Student: The target is probable glycine cleavage system H protein 1 from Sulfolobus acidocaldarius: MSVVIDGKYLILKDRHYTETDEWILINGNIATVGITDYAQKKLKDIVGIELPQVGREVTIGEQVAVVESVKAAADIFSPLSGSVLEVNKELQSSPETINKDPYGRGWIFKLKIKDEKEVSKLLNFEQYIISIKQREGI

The starting design is this minibinder: PSRAGVRRAARILKRFAPYAPSPDRMPYFVYVAEKLQEEVGFNDEILRRILKEALKEARHPGFKRKLEEYIKQ

Predicted complex (target, then binder):
């Protein structure tokens, strides 16, 4: 079900990932997107978010949202091309939900997938583990 | 402290205040304010000015009263 790297960073086996620390859970032609446990731990206390407009068309790699913490701001890049179907409005009043439950209640936006071939470009959990280990020097 | 850091702290707290749904949000607001003060390095005089600007944006009456009380300390 999951892996813990270095006793710190939780990674789930059921979803895809990006090199920029987004996670993607795909059901049919709908992708749910958030940031990983690794990302939220590196950011520390999350205090704000800029959500995309519902209906916005985005391309793979395009900046879609901004997460702001007490430490820094981080851009959230779209992992796939598509249209923004839904945004998690809870995060406007409770952005710390991303810290508390990054893989569940802390989801950020949903896409209607435009090009399913792009899914093959995403990392699986094993590839994402390698990415984190390389960054952490383990 | 850097002027950019102080502006960032002010923006964060001003955006936070209108979304506070009750006075129960006040402990977390204080936590965030103190973490920003620590990270940026500004003194209590600057903090008080930032909090007064955030107070203008507060919408919930109970939260607003608790923020007023905190500023007066």
């Amino acid at each position: 079900m999951s892996v813990v790297i270095d006793g710190k960073y939780l990674i789930l086996k059921d979803r895809h990932y990006t090199e920029t620390d987004e996670w993607i859970l795909i059901n049919g032609n709908i992708a749910t997107v958030g940031i990983t446990d690794y990302a939220q731990k590196k950011l520390k206390d999350i205090v704000g978010i800029e959500l995309p407009q519902v209906g916005r068309e985005v391309t793979i790699g395009e900046q879609v949202a901004v997460v702001e913490s007490v430490k820094a701001a981080a851009d959230i890049f779209s992992p796939l091309s598509g249209s923004v179907l839904e945004v998690n409005k809870e995060l406007q009043s409770s952005p710390e939900t991303i810290n508390k439950d990054p893989y569940g209640r802390g989801w950020i936006f949903k896409l209607k997938i435009k090009d399913e071939k792009e899914v093959s470009k995403l990392l699986n959990f094993e590839q994402y583990i390698i990415s984190i280990k390389q960054r952490e020097g383990i | 402290p850097s002027r950019a850091g102080v502006r960032r702290a002010a923006r964060i707290l001003k955006r936070f205040a209108p979304y506070a749904p009750s006075p129960d949000r006040m402990p977390y607001f204080v936590y965030v304010a103190e973490k920003l003060q620590e990270e940026v390095g500004f003194n209590d005089e600057i903090l008080r000015r930032i909090l007064k600007e955030a107070l203008k944006e507060a919408r919930h009456p109970g939260f607003k009263r608790k923020l007023e009380e905190y500023i007066k300390q």

How does it sit?

Tutor: Structures and outcomes here are all computed, so every effect on binding is a prediction. The binder presents two helices. On the first, R8, R11 and R15 form salt bridges with target E68, I12 rests against target V47 and E68, and Y19 meets target Q92 and S93. On the second, R25 and Y28 reach target E96, Y31 hydrogen-bonds to target D45, V32 covers target V47, and K35 and L36 lie against target V70.

Student: What does R8→H/R25→S do to the binder?

Tutor: Predicted affinity decreases, and the variant has no reliable placement. R8 paired with target E68 and hydrogen-bonded to the backbone of S69, V70 and A72, while R25 held target E96 and the S93 backbone. Shorter, largely uncharged side chains probably cannot replace them.

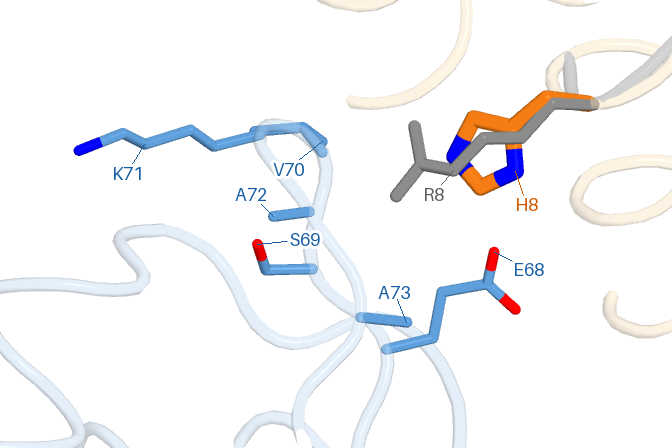
R8→H overlaid on the starting pose near target E68 and S69–A73, with the old side chain gray, the new orange and target residues blue. In every panel, a dashed line is a polar contact in that particular model; a bond that most other predictions lack is treated as absent in the text.

Student: And Y28→R/L36→N?

Tutor: The pair decreases predicted affinity, leaving the pose uncertain. Arginine could suit target E96, where Y28 lay, but polar asparagine seems a poor substitute for leucine against target V70. Their effects cannot be separated here.

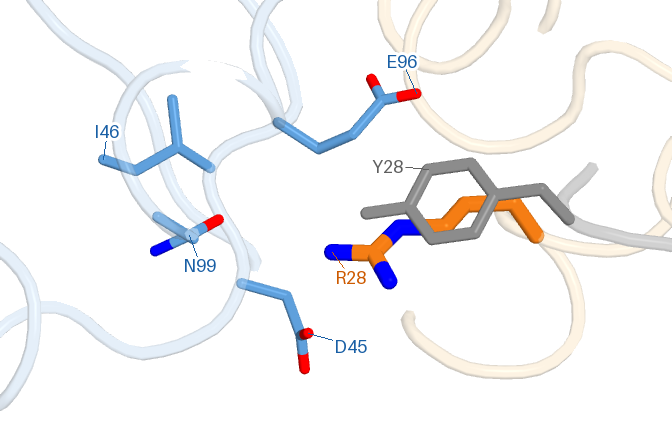
Y28→R overlaid on the starting pose near target D45, I46 and E96.

Student: What about R8→D/L36→V?

Tutor: Again predicted affinity decreases, without a dependable pose. Aspartate would bring negative charge toward target E68, and valine may fall short of target V70.

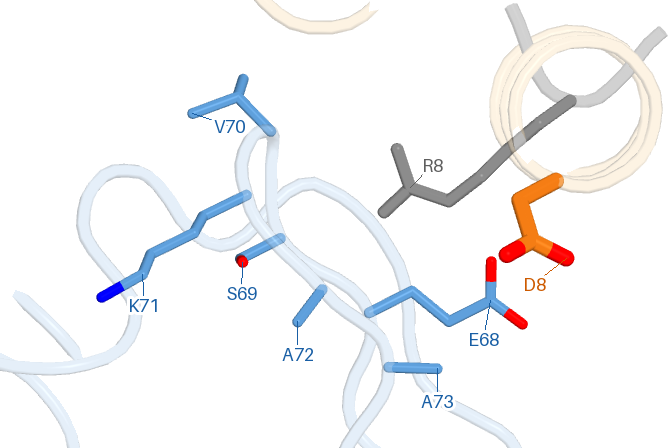
R8→D beside target E68 and S69–A73.

Student: Suppose the only change is R11→N.

Tutor: Predicted affinity holds about level, so the start remains the working design. Asparagine cannot keep the salt bridge to target E68, which may be dispensable with R8 and R15 nearby. The pose becomes uncertain, though, so that reading is tentative.

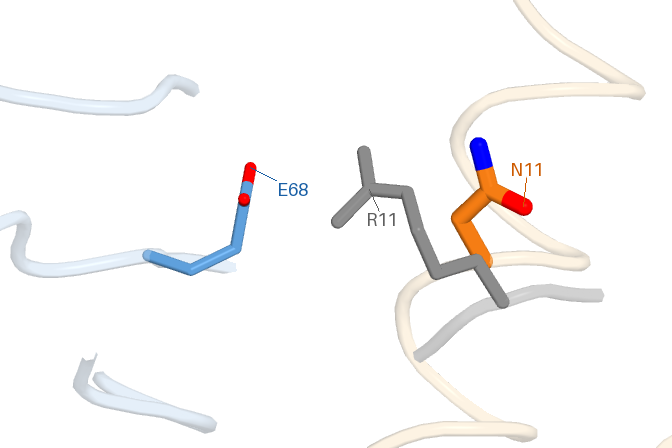
R11→N beside target E68.

Student: How does V32→R/L36→D fare?

Tutor: It decreases predicted affinity, and no convincing arrangement emerges. The original side chains covered target V47 and V70, and burying charges against those valines would probably be costly.

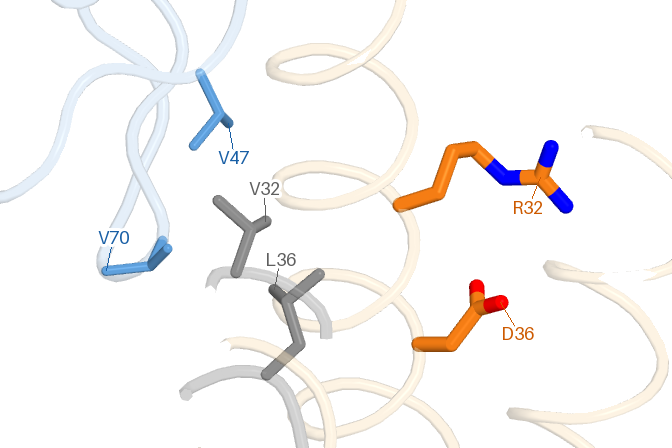
V32→R/L36→D overlaid on the starting pose near target V47 and V70.

Student: And Y19→I/R25→K?

Tutor: Predicted affinity is essentially unchanged, and neither change is kept. Lysine preserves the bonds to target E96 and the S93 backbone, suggesting that either long, positive side chain can serve. Isoleucine only grazes target Q92 and S93, while binder E39 gains a salt bridge with target K44.

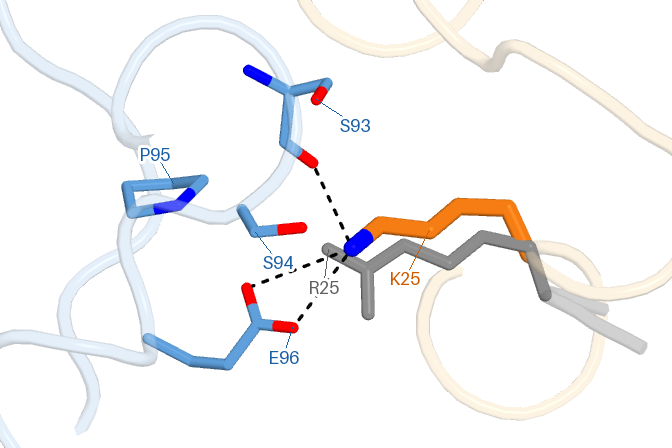
R25→K beside target S93, S94, P95 and E96.

Student: What happens with R25→L/K35→N?

Tutor: There is a decrease in predicted affinity, with the placement in doubt. Leucine offers neither charge for target E96 nor a side-chain donor for S93. Asparagine also lacks the long stem that lysine laid against target V70.

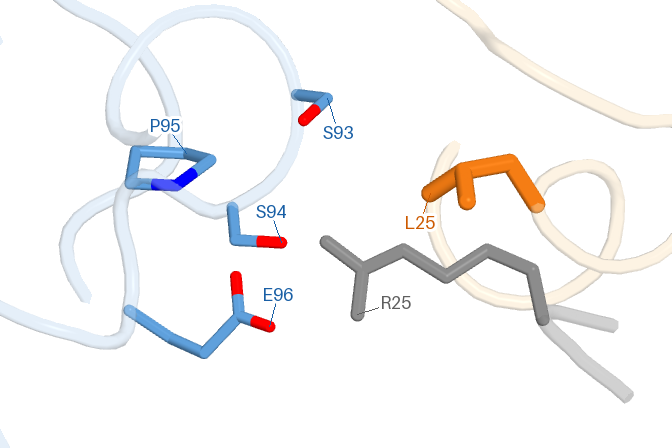
R25→L beside target S93, S94, P95 and E96.

Student: What about R15→Q alone?

Tutor: Predicted affinity stays much the same. The salt bridge to target E68 disappears and glutamine finds no lasting partner, so that bridge appears to add little. The working design stands.

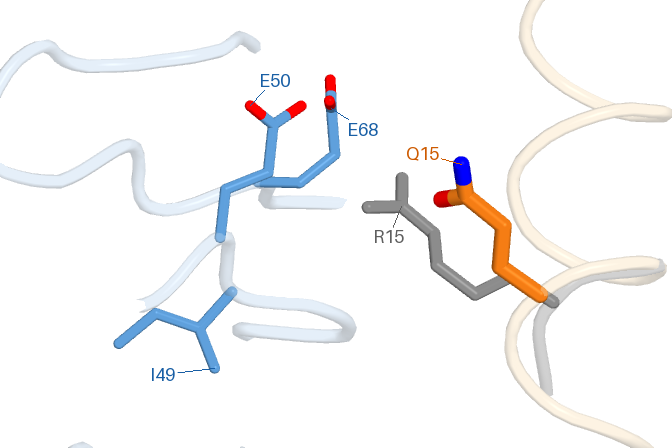
R15→Q beside target I49, E50 and E68.

Student: And R15→Y/Y19→Q?

Tutor: Together they decrease predicted affinity, and the pose is unresolved. Losing the bridge to target E68 was tolerated with glutamine at 15, so the cause may be tyrosine's bulk there, or the loss of the ring against target Q92 and S93.

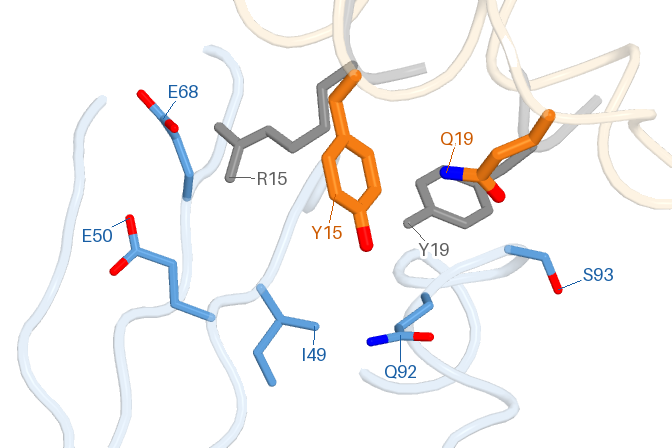
R15→Y/Y19→Q overlaid on the starting pose near target E50, E68, Q92 and S93.

Student: How about two serines, Y19→S/R25→S?

Tutor: Predicted affinity decreases, with no trustworthy pose. Serine is probably too small to restore either tyrosine's packing against target Q92 and S93 or arginine's reach to target E96.

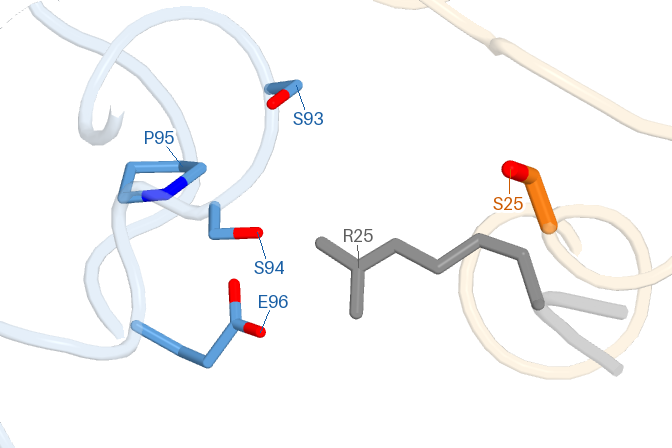
R25→S beside target S93, S94, P95 and E96.

Student: What does R11→L/K35→R give?

Tutor: It gives a decrease in predicted affinity and an unsettled placement. Leucine gives up the bridge to target E68, and arginine puts a broader tip near target V70. Since R11→N also removed that bridge, the original contacts do not readily explain this.

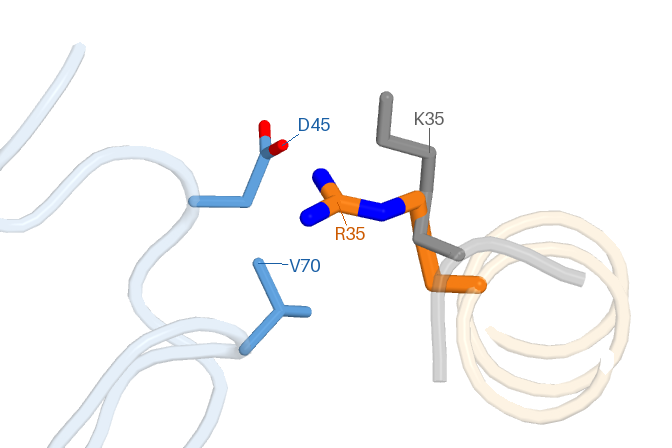
K35→R overlaid on the starting pose near target D45 and V70.

Student: And Y19→R/Y28→R?

Tutor: Predicted affinity increases greatly, and this becomes the working design. Y28 simply lay against target E96. R28 keeps that contact and adds a salt bridge to it, plus a hydrogen bond to the target's I46 backbone. R19 only brushes target I49, Q92 and S93, while binder P21 settles against S93. The contacts point toward R28, but neither change is isolated, and the same arginine accompanied a decrease alongside L36→N.

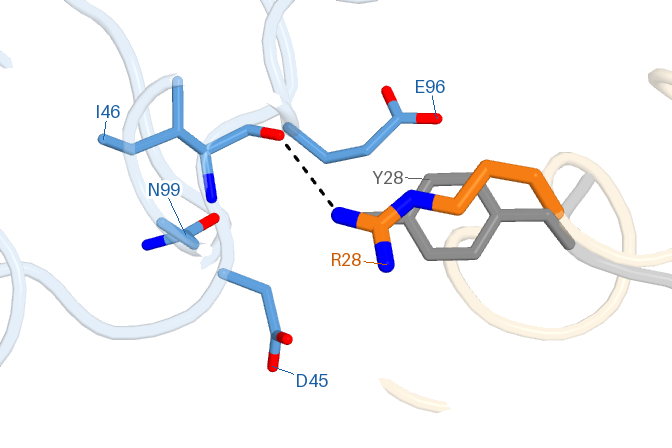
Y28→R beside target D45, I46, E96 and N99.

Student: On that background, what does P18→R do?

Tutor: It increases predicted affinity and is carried forward, although neither residue makes steady contact with the target. R19 now hydrogen-bonds to the target's I49 backbone and pairs with E50, and binder E39 meets target V70. R28 loses its I46 hydrogen bond and E96 salt bridge, and pairs with target D45. Replacing proline may let the first helix adjust, or the added positive charge may suit this acidic face.

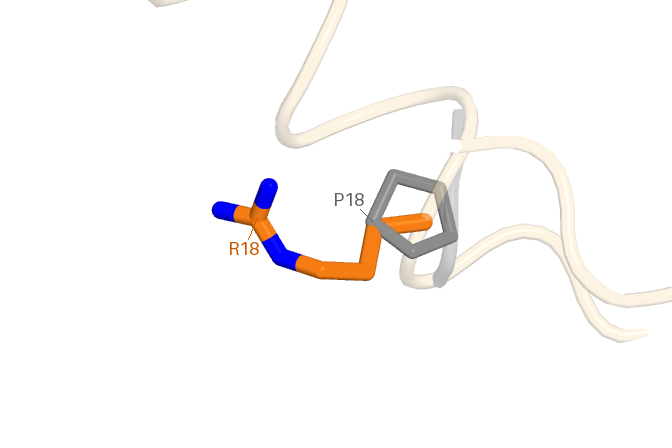
P18→R, with no target residue close enough to be drawn.

Student: What about R8→D by itself?

Tutor: Predicted affinity decreases. Aspartate keeps none of arginine's hold on target E68 or the backbone of S69, V70 and A72. R19 also releases target I49 and E50, and K35 leaves V70, suggesting that R8 helps seat the wider interface.

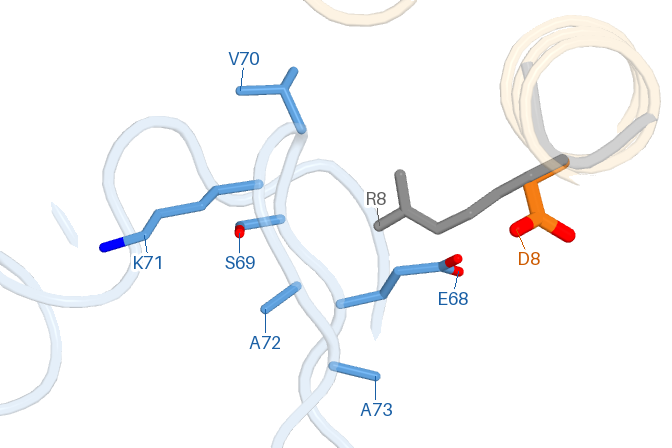
R8→D beside target E68 and S69–A73.

Student: And R11→E/R28→N?

Tutor: The decrease in predicted affinity is large. Glutamate loses the bridge to target E68, while asparagine loses the one to target D45 and hardly reaches E96. Binder R15 and R19 both let go of target E50, and R19 of I49. Either change could be responsible.

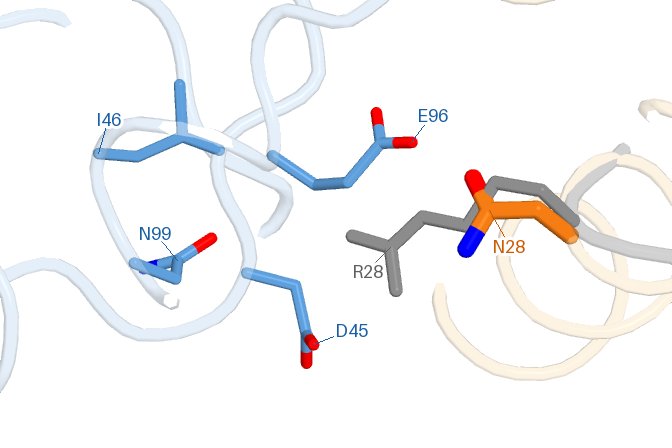
R28→N beside target D45, I46, E96 and N99.

Student: What if the change is just R28→E?

Tutor: Predicted affinity decreases sharply. Glutamate still lies against target E96, but now sets like charges together, and the D45 bridge is gone. Binder K35 and E39 leave target V70, though R25 gains contact with target S94. This single change suggests that charge matters strongly at 28.

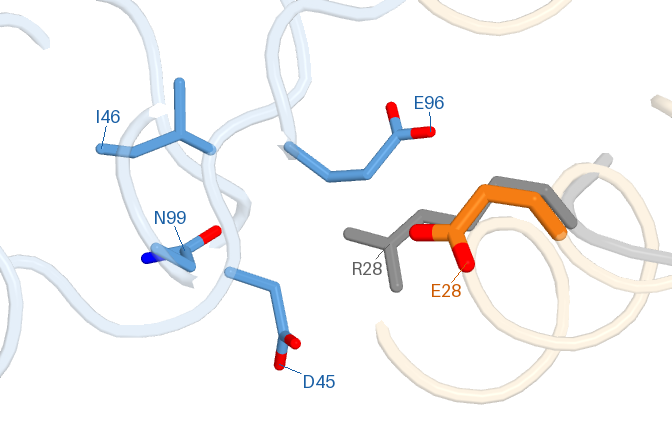
R28→E beside target D45, I46, E96 and N99.

Student: And R8→M/R25→D?

Tutor: A steep decrease in predicted affinity follows, with no credible pose. Methionine lacks arginine's charge and donors for target E68 and the neighboring backbone, and aspartate would likely repel target E96.

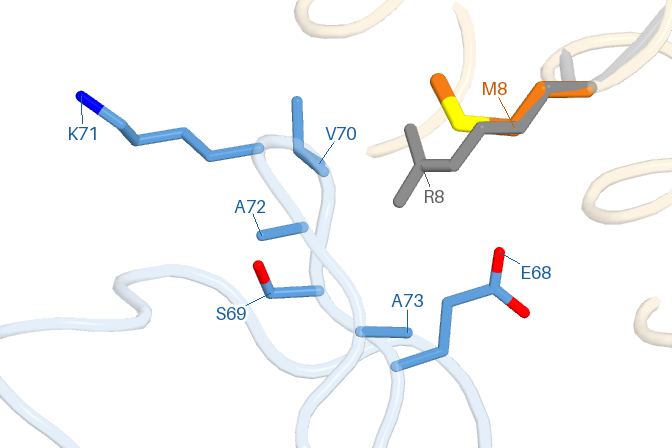
R8→M overlaid on the working design's pose near target E68 and S69–A73.

Student: Which design comes out best overall?

Tutor: The one carrying P18→R/Y19→R/Y28→R, with a confidently modeled interface and far higher predicted affinity than the start: PSRAGVRRAARILKRFARRAPSPDRMPRFVYVAEKLQEEVGFNDEILRRILKEALKEARHPGFKRKLEEYIKQ

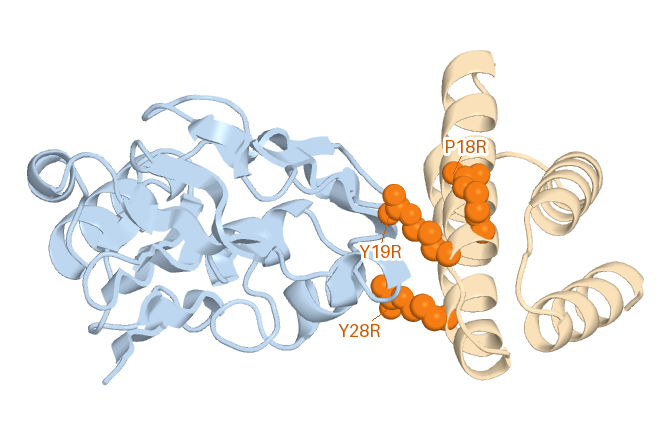
The final complex, with the target pale blue, the binder pale orange and side chains that differ from the start as orange spheres.

Student: So what does this target want from a binder?

Tutor: The predictions favor long, positive side chains facing its acidic residues. Single changes most clearly support arginine at binder position 8, for target E68 and the adjoining backbone, and at 28, between target D45 and E96. Position 25 seems to accept arginine or lysine for target E96 and S93. Arginine at 19 reaches target I49 and E50 once arginine replaces proline at 18. Positions 11 and 15 look more forgiving, at least of a neutral amide in the starting design.

The modeled interface also keeps binder I12, V32 and L36 as nonpolar cover for target V47 and V70, and Y31 against target D45, though none is changed alone. The predictions argue against acidic residues at 8 and 28 and, less directly, against losing the positive charge at 25 or putting polar or charged groups at 32 and 36.